Biochemist: The target is a bacterial four-helix bundle copper-binding protein: MENTVECIEACVECAQACTACADACLSDDAVAELTKCIRANADCADVCDTARVLSRHTGYDANLTRSVLEACAQACKSCGDECDRHGGMHDHCRICAEACRRCEQACRDLISSLG

The starting binder is a nanobody: EVQLVESGGGLVQPGGSLRLSCAASGRTFSDRNMAWYRQAPGKGRELVAGIYPTGKTKYADSVKGRFTISRDNAKNTLYLQMNSLRPEDTAVYYCVASRTSDGYSSSSGDYGGAYWGQGTLVTVSS

In silico complex, binder last:
Amino acid sequence: MENTVECIEACVECAQACTACADACLSDDAVAELTKCIRANADCADVCDTARVLSRHTGYDANLTRSVLEACAQACKSCGDECDRHGGMHDHCRICAEACRRCEQACRDLISSLG
Amino acid sequence: EVQLVESGGGLVQPGGSLRLSCAASGRTFSDRNMAWYRQAPGKGRELVAGIYPTGKTKYADSVKGRFTISRDNAKNTLYLQMNSLRPEDTAVYYCVASRTSDGYSSSSGDYGGAYWGQGTLVTVSS
């Protein structure tokens, strides 16, 4: 379904954005203010990478797929919330929060379509 | 929800000074990252200065040494002292407050995951 393609794309983009955001935070003069953001980004990137299970169409485990999507949705929400705290002062946090919000919605939309 | 009201803008000659103030509503001011943004005619919004709850500050290169951001948590007020003003500083200046765990709003003032004031105009010209 088109929701599956959208979700795969959003998760790949989100993992990349979170990885870039964590790296940018580590290099910032205000790194001490960004430690929670760094951890949230690292966690979100790791969880979004597991969404590659969506590419296994020929023998997929529906229960596993739903569980991964729910974890991705939660990780994206948590990371988006934390990045939003800093988006007004750090463009990389704002950009990452936007990617997290799109990815969270894509995961939830796909969960709904799995019935 | 947070409401932000800027004041202190006006017309000033090059080399002059202005002090902007931003009054914030709500109980969580002391927990928020606060910032000043500006938007010159025909240009995008840019960060001018930011200040964390800890007092750590951040400045755009174009204003370092000339502008000073500060906050008074007891008065729920953010300040921007602008010295040695240049014509290039002419812009609408916006007060910006970070979100906290108080939820997300989709209102039009909600850029960059933050709450925005309506702005105050600063004009630097002879």

Structural biologist: Every structure and outcome here is a computer prediction, with no lab measurement behind it.

Biochemist: What does p.Arg99Ser do in the binder's CDR3 loop?

Structural biologist: Arg99 only grazes target Asp84 and Arg85. The swap ranks about level with the start and is set aside. Serine grazes the same pair, suggesting that the long, charged side chain adds little.

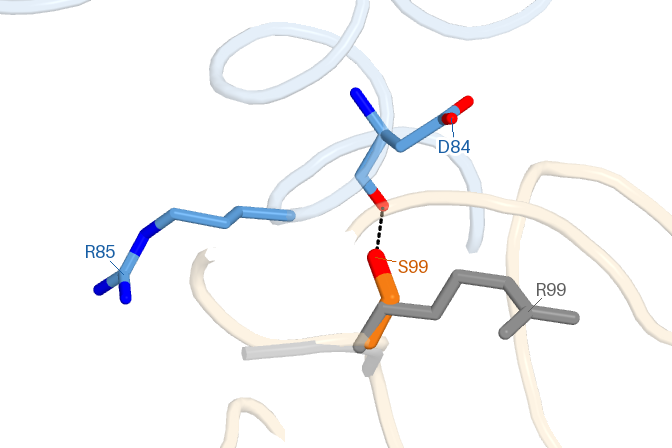
The p.Arg99Ser swap, with the old side chain gray, the new one orange, and target Asp84 and Arg85 blue. Throughout, dashed lines are the polar contacts of just the one model drawn; some don't hold up in repeat predictions, and the text doesn't count them.

Biochemist: How about p.Ser106Tyr/p.Ser108Arg, further along CDR3?

Structural biologist: Neither serine has a consistent target contact. The pair ranks lower. No reliable binding arrangement emerges, so contacts cannot explain the loss.

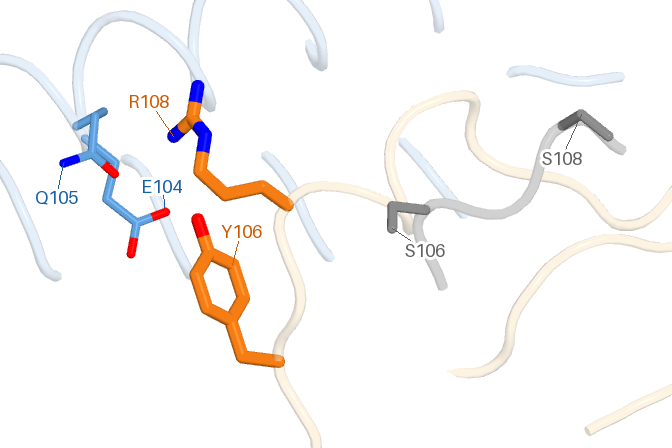
The p.Ser106Tyr/p.Ser108Arg variant overlaid on the earlier pose, with target Glu104 and Gln105.

Biochemist: And p.Ile51Leu/p.Thr100Ser?

Structural biologist: Ile51 in CDR2 brushes target Met89, and Thr100 in CDR3 brushes target Arg85. This round is a predicted loss, with the binder's placement uncertain. Both swaps remove branching next to the backbone, which might alter loop shape.

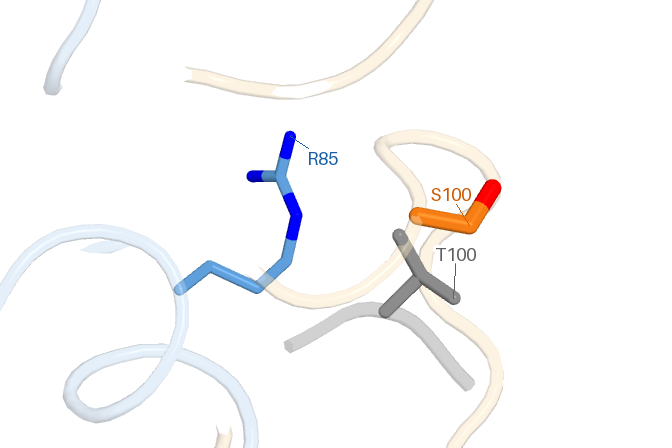
The p.Thr100Ser swap beside target Arg85.

Biochemist: What comes of p.Thr100Tyr/p.Tyr104Glu in CDR3?

Structural biologist: Thr100 has that faint contact with target Arg85, and Tyr104 a similar one with target Asp84. The variant ranks higher and becomes the parent sequence, the base for further swaps. Tyr100 rests against target Asp84 and Arg85, and Glu104 makes a backbone hydrogen bond to Arg85, as does binder Ser101. Binder Lys58 and Asp102 gain salt bridges to target Asp28 and Lys36, respectively. The broad ring may help seat the loop on the helix, but the credit belongs to the pair.

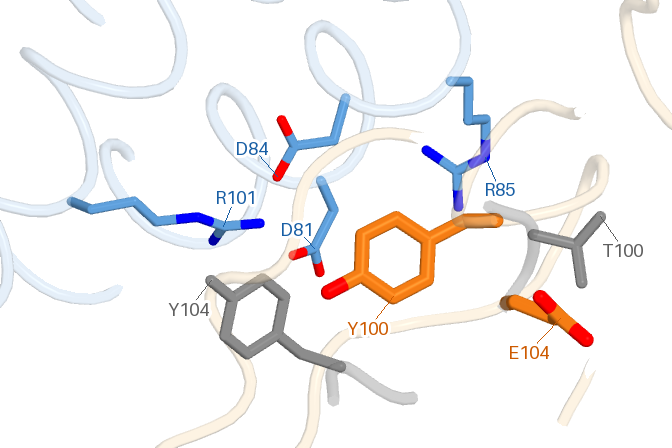
The p.Thr100Tyr/p.Tyr104Glu swaps with target Asp81, Asp84, Arg85 and Arg101.

Biochemist: What about p.Ser106Tyr alone?

Structural biologist: Ser106 now hydrogen-bonds to target Lys77 and Asp81 through both backbone and side chain. The ranking hardly moves, so serine stays. Tyrosine instead lies against target Asp84 and Arg101, while the binder loses Tyr100's contact with Asp84, Ser101's hydrogen bond and Asp102's salt bridge. It looks like an even trade.

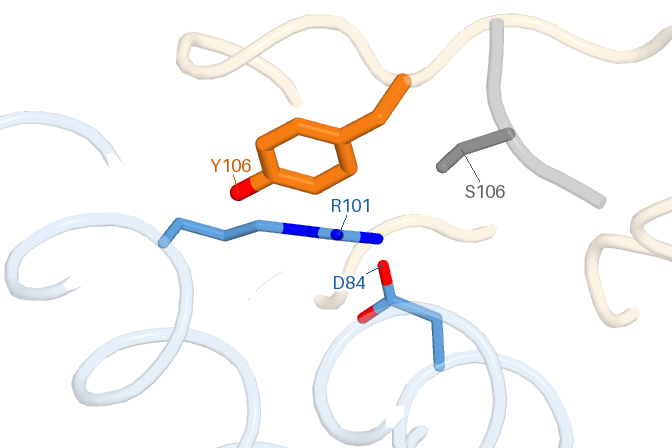
The p.Ser106Tyr swap near target Asp84 and Arg101, with the old binder overlaid on the new pose.

Biochemist: How does p.Ser98Arg/p.Tyr111Phe fare?

Structural biologist: In CDR3, Ser98 sits against target Arg85, and Tyr111 against target Arg101. The predicted loss is large, leaving no dependable model of the complex. A new arginine could repel Arg85, though the missing tyrosine hydroxyl may also matter.

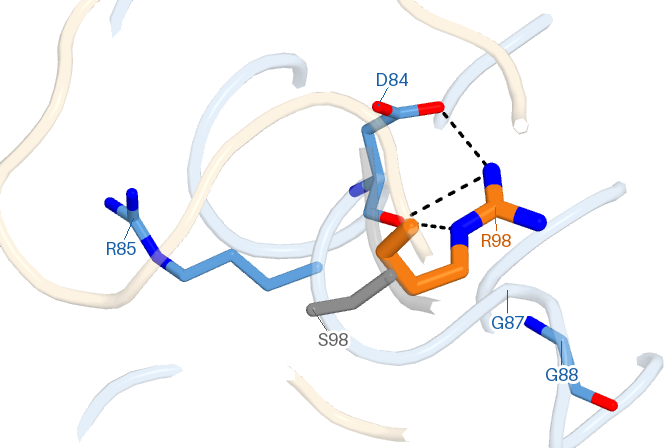
The p.Ser98Arg swap with target Asp84, Arg85, Gly87 and Gly88.

Biochemist: And p.Arg99Tyr/p.Ser105Trp, in the same loop?

Structural biologist: Arg99 skims target Asp84, while Ser105 skims target Lys77, Asp81 and Arg85. This pair ranks far lower and cannot be placed with confidence. Two bulky rings may be more than the loop can accommodate against the helix.

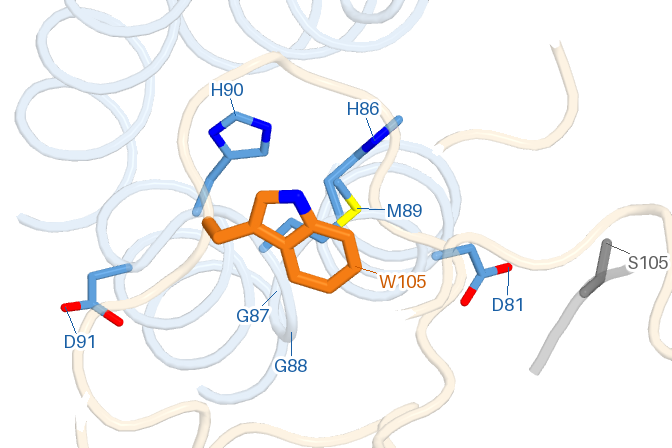
The p.Ser105Trp swap overlaid on the earlier pose, with target Asp81 and His86 through Asp91.

Biochemist: What happens with p.Ile51Trp/p.Tyr52Lys in CDR2?

Structural biologist: Ile51 just reaches target Met89, whereas Tyr52 nestles against target Ala30, Glu33 and Met89 and hydrogen-bonds to His90. The result is a large predicted loss, with no trustworthy pose. Lysine probably cannot replace the ring's packing and hydroxyl, and tryptophan may crowd its surroundings.

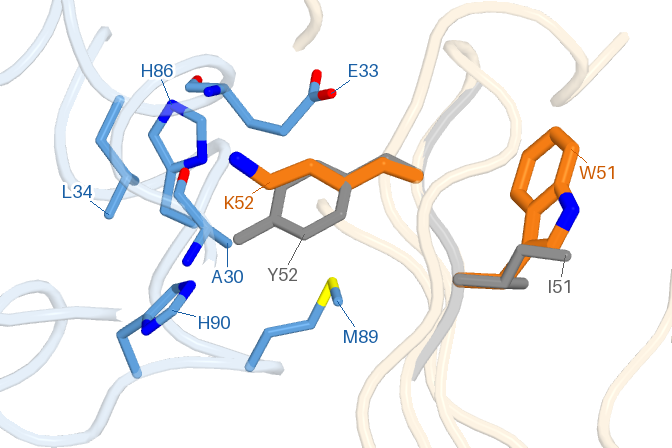
The p.Ile51Trp/p.Tyr52Lys variant overlaid on the earlier pose, with target Ala30, Glu33, Met89 and His90.

Biochemist: And p.Ile51Leu by itself?

Structural biologist: Ile51 offers only that marginal contact with target Met89. The swap roughly ties with the parent sequence and is not kept. Leucine touches Met89 just as lightly, so a similarly sized hydrophobic residue seems tolerated. Binder Asp102 also comes near the like-charged target Glu82, without evident cost.

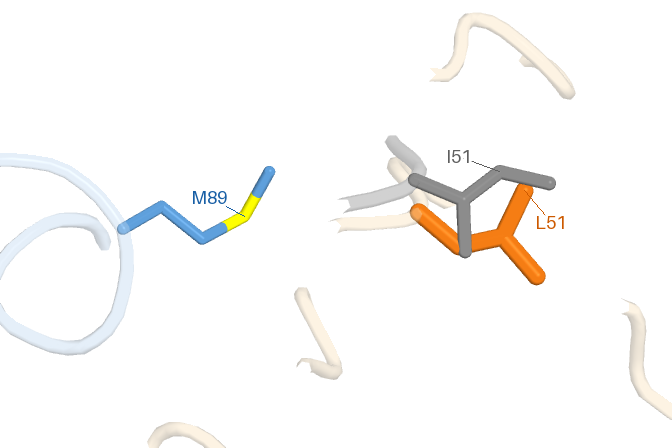
The p.Ile51Leu swap beside target Met89.

Biochemist: Back in CDR3, what does p.Tyr100Leu/p.Ser106Tyr do?

Structural biologist: Tyr100 lies on target Asp84 and Arg85, and Ser106 hydrogen-bonds to target Lys77 and Asp81. The variant ranks lower. Leu100 meets target Asp81 and Asp84. Tyr106 leans on target Asp84 and Arg101, hydrogen-bonding to Asp84 and, through its backbone, Lys77. Binder Ser105 adds a hydrogen bond to Asp81. Since p.Ser106Tyr alone is neutral, losing the ring at 100 is the likelier cause.

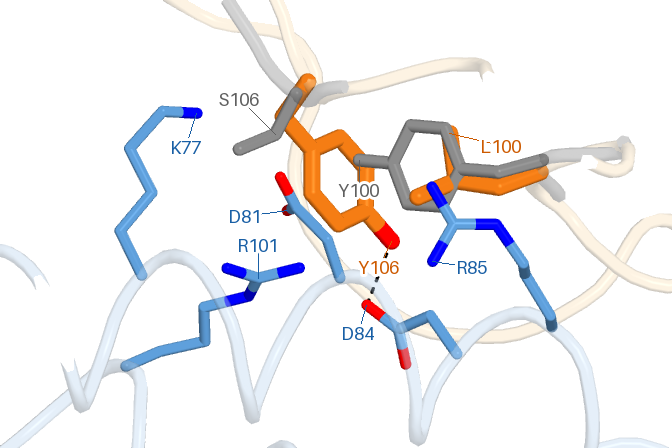
The p.Tyr100Leu/p.Ser106Tyr swaps with target Lys77, Asp81, Asp84, Arg85 and Arg101.

Biochemist: How about p.Arg32Glu/p.Ser98Gly?

Structural biologist: Arg32 in CDR1 has no stable target partner, and Ser98 rests on target Arg85. There is no clear gain or loss, so the parent sequence stands. The binder shifts, and Glu32 forms a salt bridge with Arg85, which Gly98 hardly reaches. This and other new contacts may be offset as binder Lys58 loses target Asp28 and His90, and binder Tyr37 loses its packing against target Gly88.

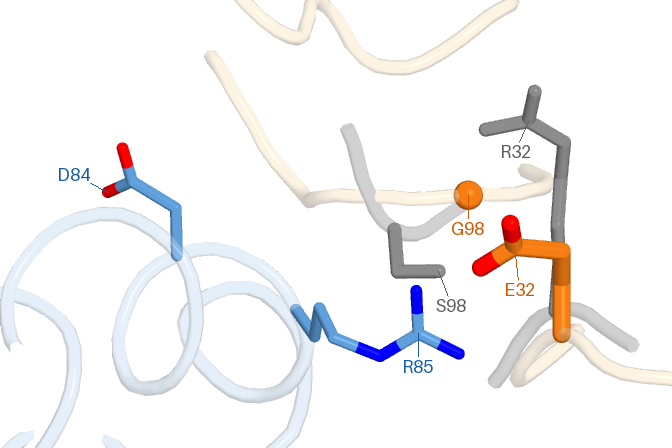
The p.Arg32Glu/p.Ser98Gly swaps with target Asp84 and Arg85.

Biochemist: What does p.Arg99Ser do in the current parent sequence?

Structural biologist: Arg99 still only brushes target Asp84. This time the swap brings a predicted gain and is carried forward. Ser99 lightly touches target Asp81, Asp84 and Arg85, and the pose shifts. Arg85 gains a hydrogen bond with binder Tyr100's backbone and a salt bridge with binder Asp102, although Asp102 nears the like-charged Asp81 and some contacts elsewhere disappear. A smaller residue may let the altered loop resettle, so the swap's value seems to depend on its neighbors.

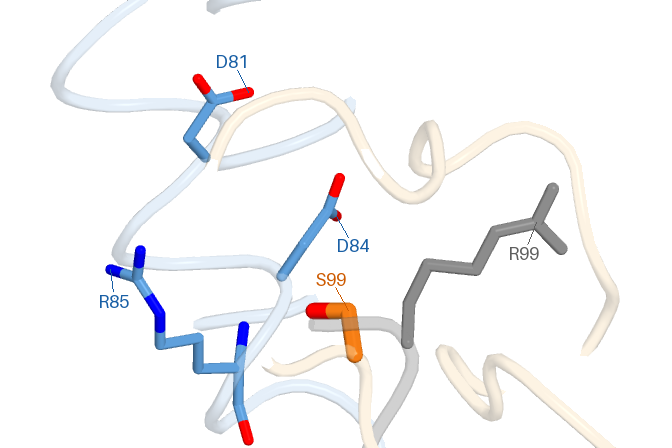
The p.Arg99Ser swap with target Asp81, Asp84 and Arg85.

Biochemist: And p.Ser98Met/p.Ser101Gly?

Structural biologist: Ser98 sits against target Arg85, which Ser101 now only grazes. The pair ranks higher, giving a new parent sequence. Met98 spans target Arg85 and Gly88, while Gly101 skims target Asp81 and Arg85. Binder Ser99 settles onto target Asp84 and binder Tyr52 regains target Ala30, though the previous round's new bonds to Arg85 vanish. Methionine may fill space without adding charge, and glycine may ease a turn, but their effects cannot be separated.

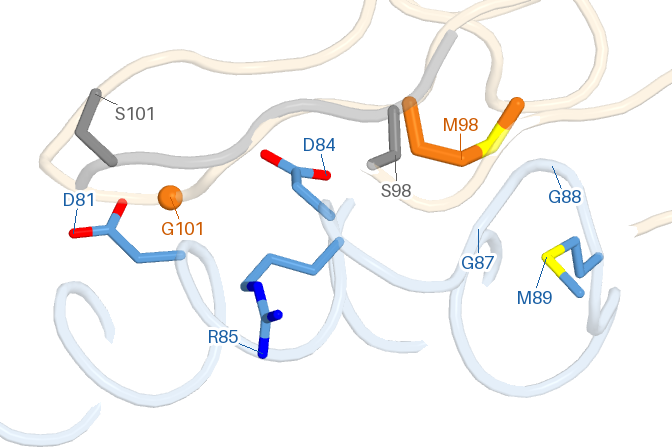
The p.Ser98Met/p.Ser101Gly swaps with target Asp81, Asp84, Arg85 and Gly88.

Biochemist: What follows from p.Ser105Ile in CDR3?

Structural biologist: Ser105 has only glancing contact with target Asp84 and Arg101. The swap ranks far lower, and no convincing complex emerges. Such faint contacts do not explain that; perhaps the loop's shape needs a small or polar residue here.

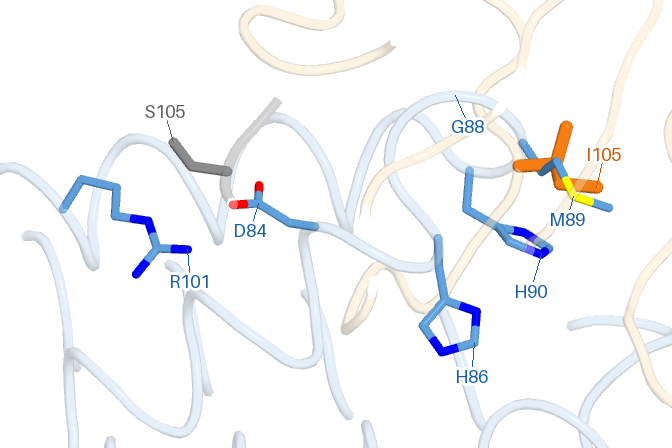
The p.Ser105Ile variant overlaid on the earlier pose, with target Asp84, His86, Met89 and Arg101.

Biochemist: How about p.Asp110Glu?

Structural biologist: Asp110 in CDR3 makes no lasting contact with the target. The ranking is essentially unchanged, and aspartate stays. Glutamate keeps the charge and likewise finds no partner, which probably explains the tie.

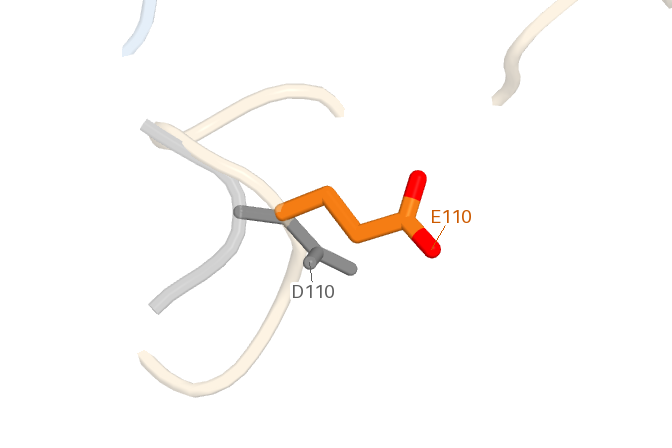
The p.Asp110Glu swap, with no target residue close enough to draw.

Biochemist: And p.Tyr100Phe/p.Gly103Asn?

Structural biologist: Tyr100 now only brushes target Arg85, while Gly103's backbone hydrogen-bonds to target Asp81. This round gives a predicted loss. Phe100 makes a backbone hydrogen bond to Arg85, but Asn103 has no steady partner. Binder Leu47, Lys58 and Gly112 also lose contacts with target Met89, His90 and Gly88, respectively. Glycine may permit the bend that reaches Asp81, though the lost hydroxyl at 100 could contribute.

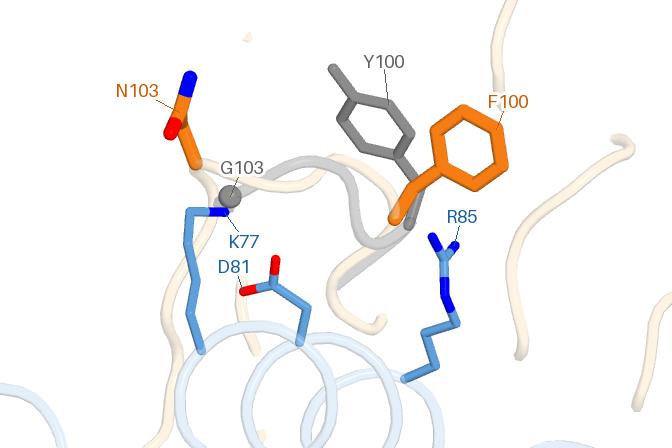
The p.Tyr100Phe/p.Gly103Asn swaps with target Lys77, Asp81 and Arg85.

Biochemist: What about p.Thr54His/p.Tyr100Ala?

Structural biologist: Thr54 in CDR2 sits against target Glu33 and hydrogen-bonds to it, and Tyr100 grazes target Arg85. The variant ranks lower. His54 loses hold of Glu33, while Ala100 still grazes Arg85. Binder Tyr111 picks up target Gly88 and Arg94, but binder Leu47, Lys56 and Gly112 lose contacts. Threonine's short hydroxyl side chain may suit Glu33 better, although removing the ring at 100 could also be responsible.

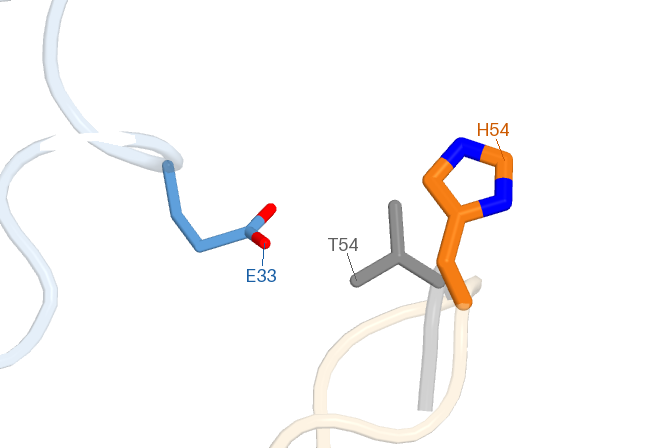
The p.Thr54His swap beside target Glu33.

Biochemist: Which design ranks highest overall?

Structural biologist: The one carrying p.Ser98Met/p.Arg99Ser/p.Thr100Tyr/p.Ser101Gly/p.Tyr104Glu, all in CDR3. It ranks far higher than the start, with moderate confidence in its predicted interface.

Its sequence is: EVQLVESGGGLVQPGGSLRLSCAASGRTFSDRNMAWYRQAPGKGRELVAGIYPTGKTKYADSVKGRFTISRDNAKNTLYLQMNSLRPEDTAVYYCVAMSYGDGESSSSGDYGGAYWGQGTLVTVSS

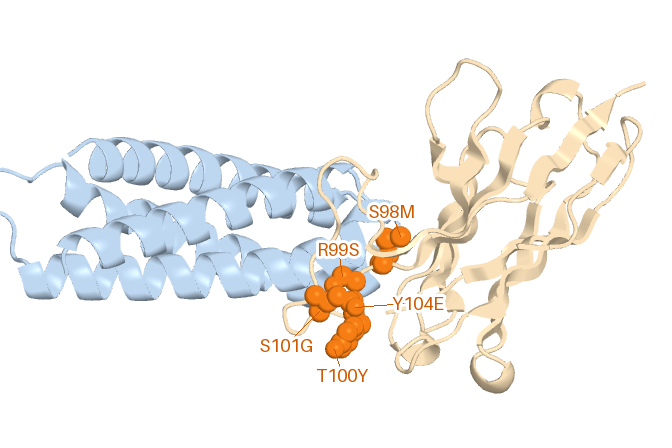
The final complex, with the target pale blue, the binder pale orange and the changed side chains as orange spheres.

Biochemist: So what does this target want from a binder?

Structural biologist: The predictions favor covering the target from Asp81 to His90, along with Ala30 and Glu33. The binder's aromatic Tyr52, hydrophobic Leu47 and polar Asn33 surround target Met89. Hydrogen bonds link binder Asn33 to target Arg85 and His86, Tyr52 and Lys58 to target His90, Tyr37 and Gly112 to target Gly88, and Thr54 to target Glu33. Most of these positions are never varied, so their importance is inferred from contacts.

In CDR3, the predictions favor uncharged, flexible methionine at 98, small residues at 99, 101, 103 and 105, and tyrosine at 100 together with glutamate at 104, though several of these preferences rest on paired swaps. Loop shape seems to matter, since binder Gly103 and Ser106 reach target Asp81 and Asp84 through their backbones. The clearest thing to avoid is a bulky hydrophobic residue at binder position 105. Paired swaps also argue against replacing binder Tyr52, Thr54, Tyr100 or Gly103, and against a positive charge at 98, beside target Arg85.